Target sequence, a CoA-binding protein from Spirochaetales (possibly a single domain of it): MTNPAERTVVVLGASDRTDRYSNRAVKELLAHGFKTIPVHPTVKTVYGLPVVPNLDSISPGVDTLTVYVSSQHASPMKESILKLKPKRVIFNPGAENEELEKALDREGIPWMHTCSLVLLSTGRF

Starting nanobody (VHH) sequence: DVQLVESGGGLVQPGGSLRLSCAASESIANIYFIAWYRQGPGEQRELVAVIWFNDIKAYADSVKGRFTISRDNAKNMVYLLMSNLRPEDTAVYYCNRDVNGPWGQGTQVTVSS

The two are predicted to dock like this:
Amino acid sequence: MTNPAERTVVVLGASDRTDRYSNRAVKELLAHGFKTIPVHPTVKTVYGLPVVPNLDSISPGVDTLTVYVSSQHASPMKESILKLKPKRVIFNPGAENEELEKALDREGIPWMHTCSLVLLSTGRF
Amino acid sequence: DVQLVESGGGLVQPGGSLRLSCAASESIANIYFIAWYRQGPGEQRELVAVIWFNDIKAYADSVKGRFTISRDNAKNMVYLLMSNLRPEDTAVYYCNRDVNGPWGQGTQVTVSS
Repeated sequence: MTNPAERTVVVLGASDRTDRYSNRAVKELLAHGFKTIPVHPTVKTVYGLPVVPNLDSISPGVDTLTVYVSSQHASPMKESILKLKPKRVIFNPGAENEELEKALDREGIPWMHTCSLVLLSTGRF
Repeated sequence: DVQLVESGGGLVQPGGSLRLSCAASESIANIYFIAWYRQGPGEQRELVAVIWFNDIKAYADSVKGRFTISRDNAKNMVYLLMSNLRPEDTAVYYCNRDVNGPWGQGTQVTVSS
């Protein structure tokens, strides 16, 4: 496992509402030392971080894309996700996306259905 | 705490170019991110561009393709190269490493014929 500080994690659907799992995911990623890029179309800031409005202008170099948006919202982002070239994609509960999963398979990008918070709390992230 | 000072603003005609500078008081090599924001008259401050520690970059849609963020770790500088400027780019520009503050004085960019 590489040092968390060398691993950049994009949180797609990062909310500024503290009652959302995606909000807690940003908080816990930071607490575990990961470089974290929150993405949301309208949220401006979360935990002192700038929120990027979309994936289109994020340059490659991302270790993990963790998805907190439904397949309806994520499917139009397929090309942006492929251009991002994350080393892996995590689909959190409710974010499962068969179309995107097939595209990731074709590009050789590993993916999984799991809870990022559980991975963080168990040291498996 | 690292202090960031903006400079390089000015008056420029539409279509022109400017390079803004963000001078850091200490090494920027390991700073998590440095971002440029802008605030136009009567508007909220908005993100323009971000550069992260590992040179990952991101841009607001309104400036993508026209602005380039970069850094020079040896000089402790972050730059915003603005090209093909438009009147709507008129704003005070800020560089920042923590959106909860503190914010510097910024540097005024005015795009006017």

The site is mostly loop, running along the target from Thr45 to Val62, with strand residues Thr8 and Lys35 to Ile37 alongside. The nanobody's CDR1 and CDR3 sit near the target's Gly48, Leu49 and Pro50, while CDR2 covers Thr8, Val52 and the stretch from Ser57 to Val62. Numbering is sequential along each chain, with no antibody scheme. All structures are predicted, and every verdict on binding is computed from them rather than measured.

Each variant is compared with the baseline, meaning the best design so far. Mutations are always in the binder.

Start with I56L in CDR2, where Ile56 rests against the target's Thr8, Gly61 and Val62. The thing to know about I56L is that it is predicted to weaken the interaction, and the model no longer places the binder reliably. Leucine is just as hydrophobic but branches farther from the backbone, so shape probably matters here.

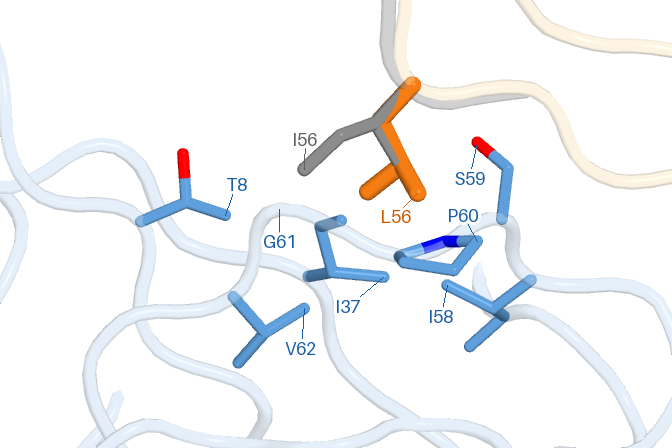
I56L overlaid on the baseline's pose near Thr8, Gly61 and Val62, with the old side chain gray, the new one orange and target residues blue. Each close-up shows one of several predicted models, with close polar atoms joined by dashes; only those that persist from model to model count as bonds in the text.

N54D changes the CDR2 asparagine that hydrogen bonds to the target's Thr8. The computed call is much weaker binding, with no dependable binding mode. Aspartate has nearly the same shape, so the likely trouble is its negative charge or its inability to donate a side-chain hydrogen bond.

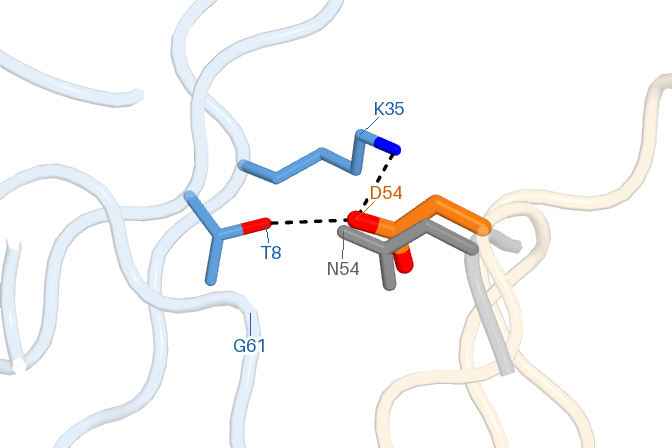
N54D beside the target's Thr8, Lys35 and Gly61.

In CDR3, Asn100 only grazes the target's Gly48. With N100S, the binder may well bind less avidly, as predicted from a model that cannot settle on a placement. So light a contact does little to explain the loss.

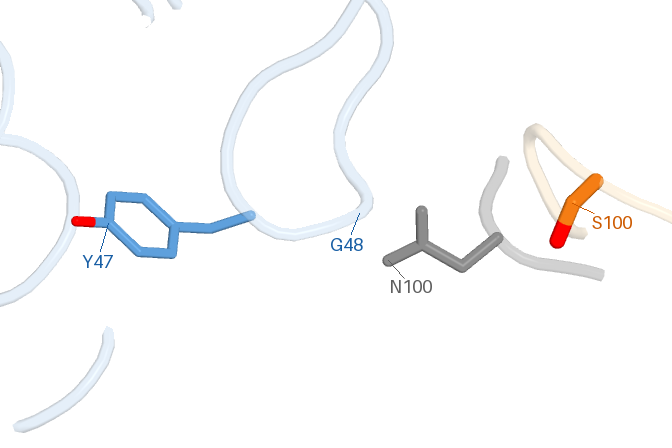
N100S near the target's Tyr47 and Gly48.

N100R puts a long, positive side chain in place of that same lightly engaged asparagine. The modelled interaction benefits, and this variant becomes the baseline. Arg100 lies against the target's Tyr47 and Gly48, although the binder's Val99 loses touch with Leu49. Arginine's reach and flat guanidinium group plausibly suit a surface made of an aromatic ring and exposed backbone.

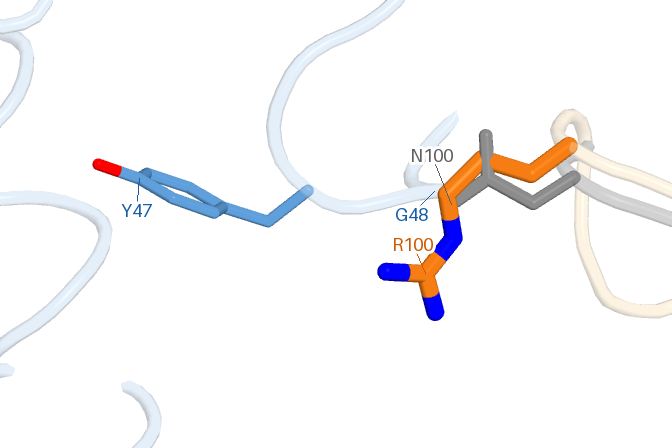
N100R with the target's Tyr47 and Gly48.

The next variant combines I56R and V99I. Ile56 sits on the target's Thr8, Gly61 and Val62, while Val99 in CDR3 contacts Thr45, Gly48 and Pro50 and makes a backbone-to-backbone hydrogen bond with Gly48. Predicted affinity is far lower, and the binder's position becomes uncertain. A long, charged residue at 56 could be disruptive, as could extra bulk at 99, but the two cannot be separated.

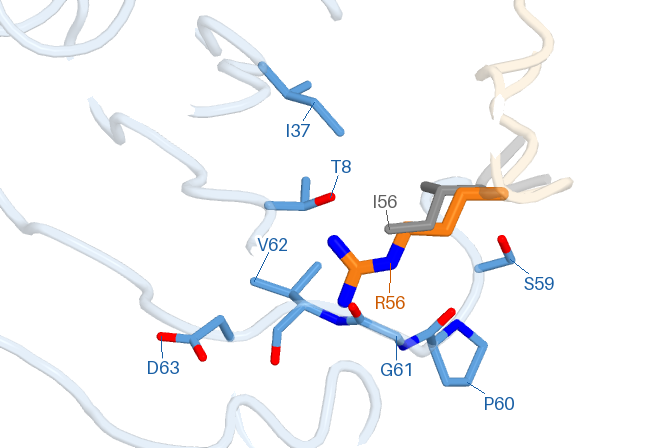
I56R overlaid on the baseline's pose near the target's Thr8, Gly61, Val62 and Asp63.

Y32V and N54S also come together. Tyr32 in CDR1 touches the target's Leu30, Lys35 and Leu49 and hydrogen bonds to the backbone of Thr36, while Asn54 bonds to Thr8. The pair is predicted to weaken the interaction. Ser54 keeps the Thr8 bond, and Val32 merely brushes Lys35. The lost tyrosine contacts are the visible difference, but that does not establish which mutation is responsible.

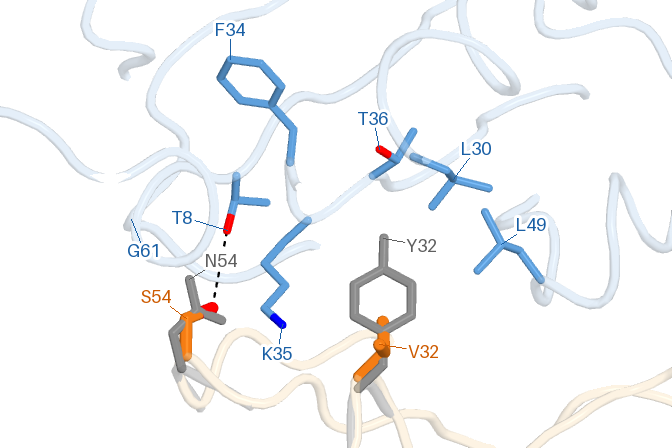
Y32V and N54S with the target's Thr8, Leu30, Lys35, Thr36 and Leu49.

R100K swaps one positive residue for another where Arg100 meets the target's Tyr47 and Gly48. The computed verdict is a large drop in binding, and no reliable complex emerges. Positive charge alone seems insufficient, perhaps because lysine lacks arginine's flat end and multiple hydrogen bond donors.

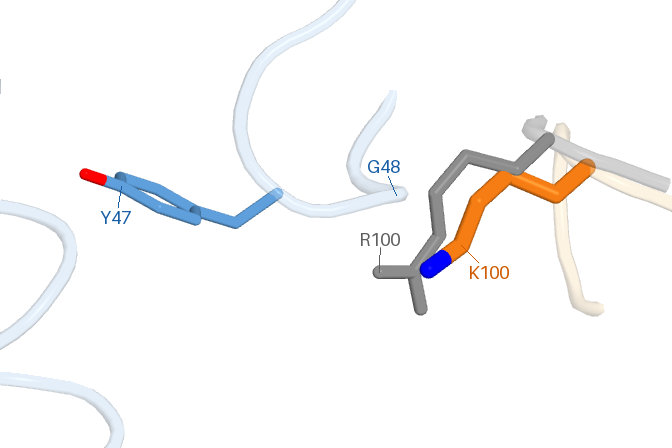
R100K beside the target's Tyr47 and Gly48.

D98E lengthens a CDR3 aspartate that has only glancing contact with the target's Gly48. The model suggests this binder holds on much less avidly, and it finds no convincing placement. The contacts don't account for that, though Asp98 might help shape the loop that presents residues 99 and 100.

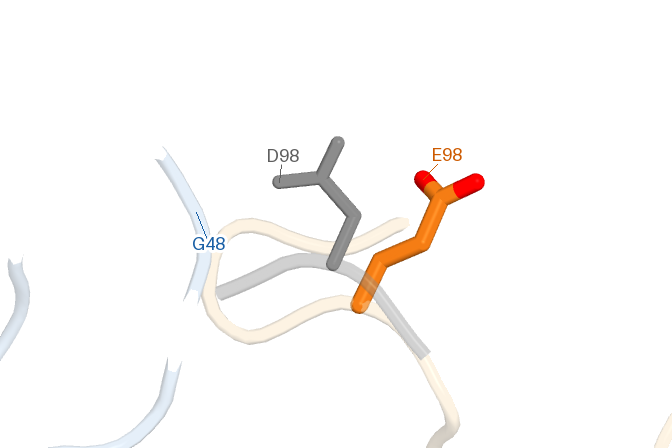
D98E near the target's Gly48.

I56T and Y59F are both in CDR2. Ile56 covers the target's Thr8, Gly61 and Val62, and Tyr59 leans on Ser57 and hydrogen bonds to it through its own backbone. The predicted interaction suffers badly, leaving the binding mode unresolved. Phenylalanine could in principle keep a backbone bond, which makes the smaller, more polar threonine a suspect, but neither mutation is tested alone.

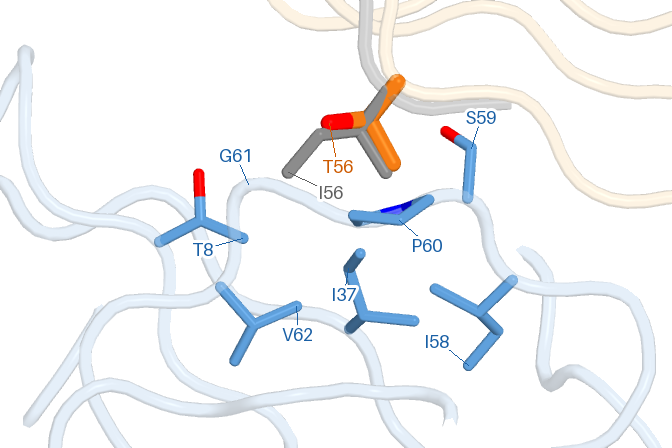
I56T overlaid on the baseline's pose near the target's Thr8, Ile37, Gly61 and Val62.

R100E reverses the charge of the arginine lying on the target's Tyr47 and Gly48. Expected affinity is far lower, without a trustworthy model of the complex. Glutamate offers neither the guanidinium surface nor its donors, and may be a poor neighbor for backbone carbonyls.

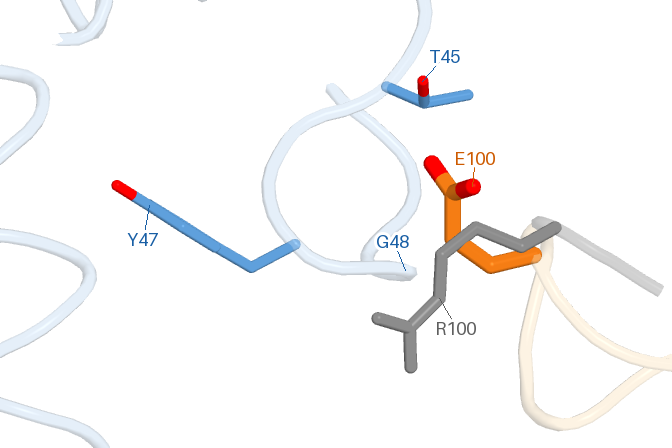
R100E with the target's Thr45, Tyr47 and Gly48.

Y32N removes the ring that touches the target's Leu30, Lys35 and Leu49, along with the hydroxyl that can bond to the Thr36 backbone. This mutation is predicted to strengthen the interaction greatly, and it joins Arg100 in the baseline. Asn32 only skims Lys35 and Leu49, so new contacts don't explain the gain. A small polar residue may suit the CDR1 loop or let its neighbors seat better. It also shows that losing tyrosine's contacts need not be why the Y32V and N54S pair fared worse.

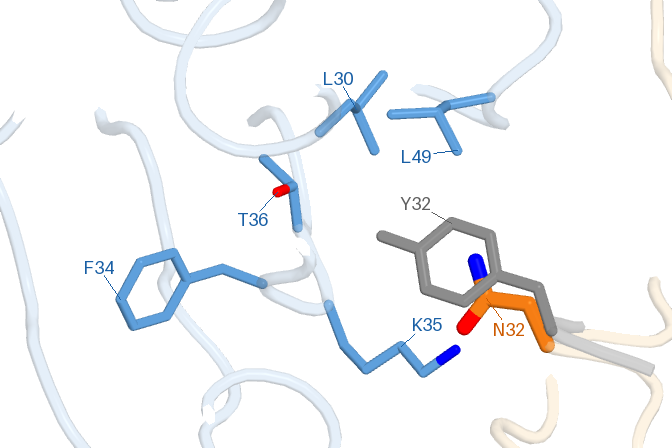
Y32N with the target's Leu30, Lys35, Thr36 and Leu49.

D55I replaces a CDR2 aspartate that just reaches the target's Ser59. The computed call is sharply weakened binding, with the binder's placement in doubt. Direct contact explains little. Aspartate often supports tight turns, and a β-branched, hydrophobic residue may distort the one between Asn54 and Ile56.

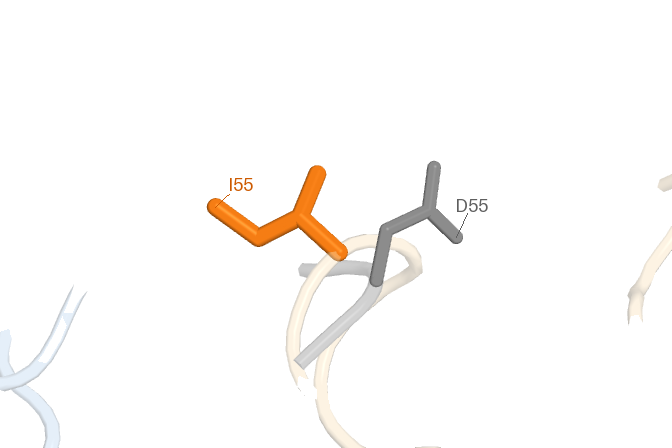
D55I, with no target residue close enough to be drawn.

K57T and V99T change both ends of the interface. Lys57 in CDR2 uses its backbone to hydrogen bond with the target's Ser59, and Val99 sits against Thr45, Gly48 and Pro50, bonded backbone to backbone with Gly48. The prediction is more avid binding, so both mutations are carried forward.

Thr57 keeps the Ser59 bonds. Thr99 keeps valine's contacts and adds a hydrogen bond to the Gly48 backbone, and the binder's framework Leu47 picks up contact with Pro50. A hydroxyl on a valine-shaped side chain is an appealing explanation, but K57T may contribute too.

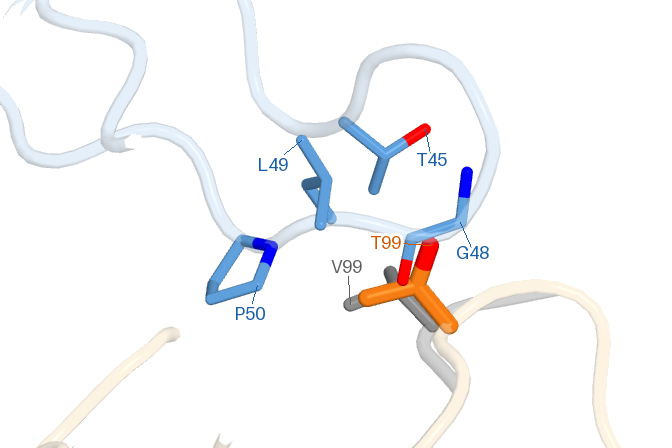
V99T with the target's Thr45, Gly48, Leu49 and Pro50.

N54G and A58D alter the CDR2 asparagine bonded to the target's Thr8 and the alanine tucked against Val52 and Ile58. The modelled interaction suffers heavily, and no clear docking arrangement remains. Glycine cannot make the side-chain bond, and aspartate brings charge to a hydrophobic patch. Either could be enough.

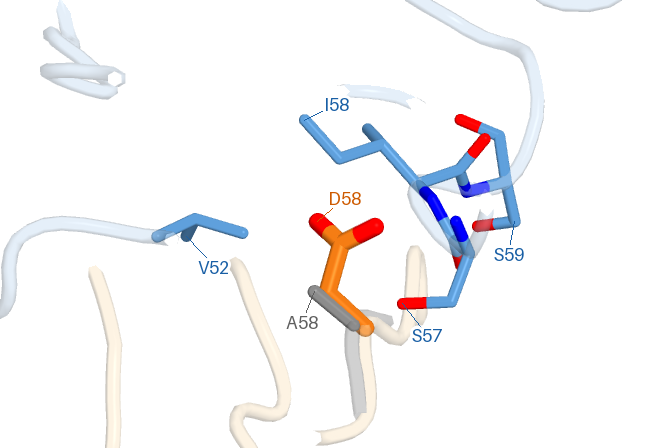
A58D overlaid on the baseline's pose near the target's Val52, Ser57, Ile58 and Ser59.

Next is V50I with R100L. Val50 in CDR2 touches the target's Pro50, and Arg100 in the current baseline rests on Gly48. Predicted affinity is lower. Ile50 still meets Pro50, but Leu100 has no consistent partner. The binder's Phe33 loses Leu49, its Leu47 loses Pro50, and Thr99 loses its backbone-to-backbone bond with Gly48. A new contact from Thr99 to Leu49 and a salt bridge from framework Lys64 to the target's Asp56 apparently don't compensate.

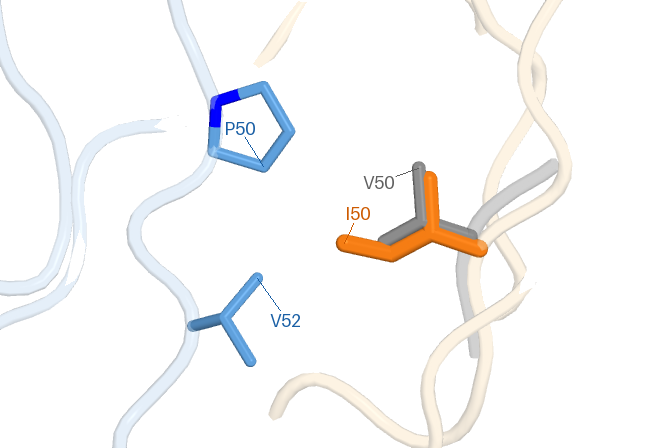
V50I beside the target's Pro50 and Val52.

Y59S and T99L replace the tyrosine that leans on the target's Ser57 and the threonine that contacts Thr45 and Pro50 and bonds to Gly48. Together they are predicted to weaken the interaction severely, and the complex is no longer modelled with any certainty. Serine gives up the ring, while leucine adds bulk and drops the hydroxyl, so both are plausible causes.

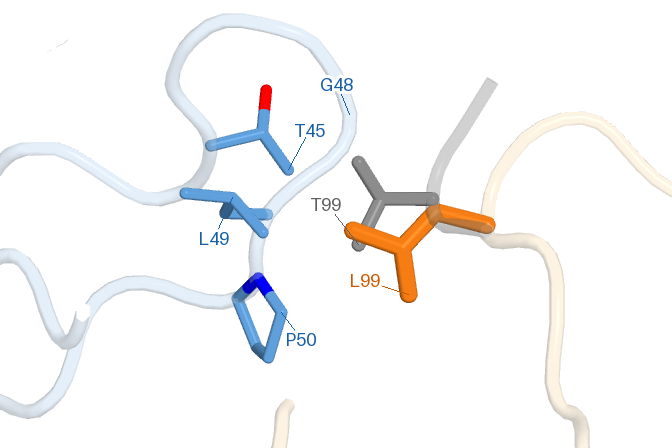
T99L with the target's Thr45, Gly48, Leu49 and Pro50.

V50I returns with R100Y, again changing the valine on the target's Pro50 and the arginine on Gly48. The computed call is weakened binding. Ile50 keeps Pro50, Tyr100 reaches Thr45 and Gly48, and Thr99 gains Leu49. Once more, though, the binder's Leu47 leaves Pro50 and the backbone-to-backbone bond from Thr99 to Gly48 disappears. Both V50I variants also remove arginine, so this shared shift could reflect crowding at 50 or a missing anchor at 100.

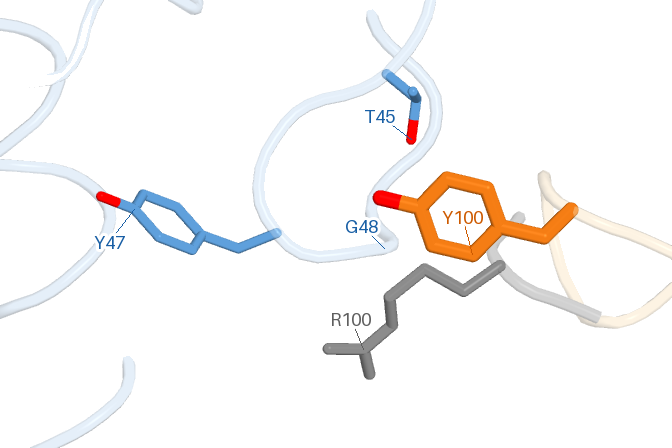
R100Y with the target's Thr45, Tyr47 and Gly48.

F33H changes the CDR1 ring that lies across the target's Leu49 and Pro50. The binder is expected to bind less avidly. His33 retains only Pro50, and the binder's Thr99 loses its own contact with that proline. A smaller, more polar ring probably covers this hydrophobic patch less well.

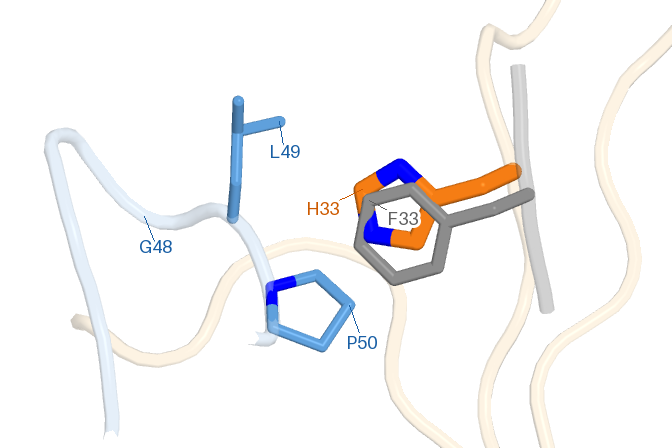
F33H with the target's Gly48, Leu49 and Pro50.

I56P puts proline where isoleucine meets the target's Thr8, Gly61 and Val62. The predicted interaction suffers greatly. Pro56 makes only faint contact with Thr8 and Ser59, and the binder's Tyr59 no longer leans on Ser57. Proline likely fails to fill the space and may also bend the backbone that pairs with the target.

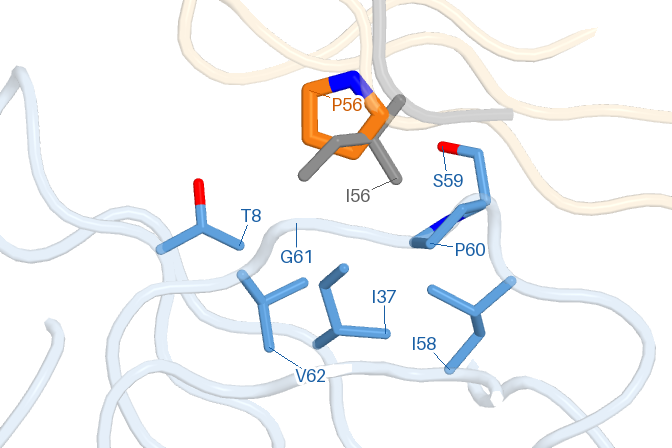
I56P with the target's Thr8, Ser59, Gly61 and Val62.

The best design overall carries Y32N, K57T, V99T and N100R. It is predicted to bind far better than the starting nanobody, and its interface is modelled with confidence.

Final sequence: DVQLVESGGGLVQPGGSLRLSCAASESIANINFIAWYRQGPGEQRELVAVIWFNDITAYADSVKGRFTISRDNAKNMVYLLMSNLRPEDTAVYYCNRDTRGPWGQGTQVTVSS

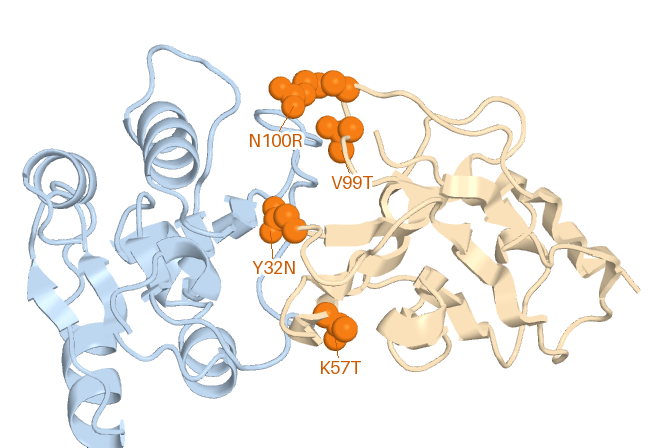
The final complex, with the target pale blue, the binder pale orange and the side chains that differ from the start as orange spheres.

For this target, the predictions favor hydrophobic contact framed by hydrogen bonds to backbone. The binder's Phe33, Leu47 and Val50 gather around the target's Pro50, with phenylalanine preferred over histidine at 33. Trp52, never varied, covers the target's Ile37 and Val52, and little Ala58 fits against Val52 and Ile58. In CDR2, the models favor isoleucine at 56, a neutral hydrogen bonding side chain such as asparagine at 54, and aspartate at 55. The backbones of binder residues 57 and 59 should stay bonded to the target's Ser59 and Ser57, respectively.

At the target's Gly48, the favored combination is Asp98, a compact β-branched residue at 99 (threonine in the best design) and arginine at 100. Position 32 does better with small, polar asparagine than with tyrosine, despite touching less.

The predictions argue against a negative charge at 54 or 100, any of the replacements tried at 56 and, less certainly because they come in pairs, larger side chains at 50, 58 or 99. They also caution against assuming a conservative mutation is safe, since I56L, N54D, D98E and R100K all lower predicted binding.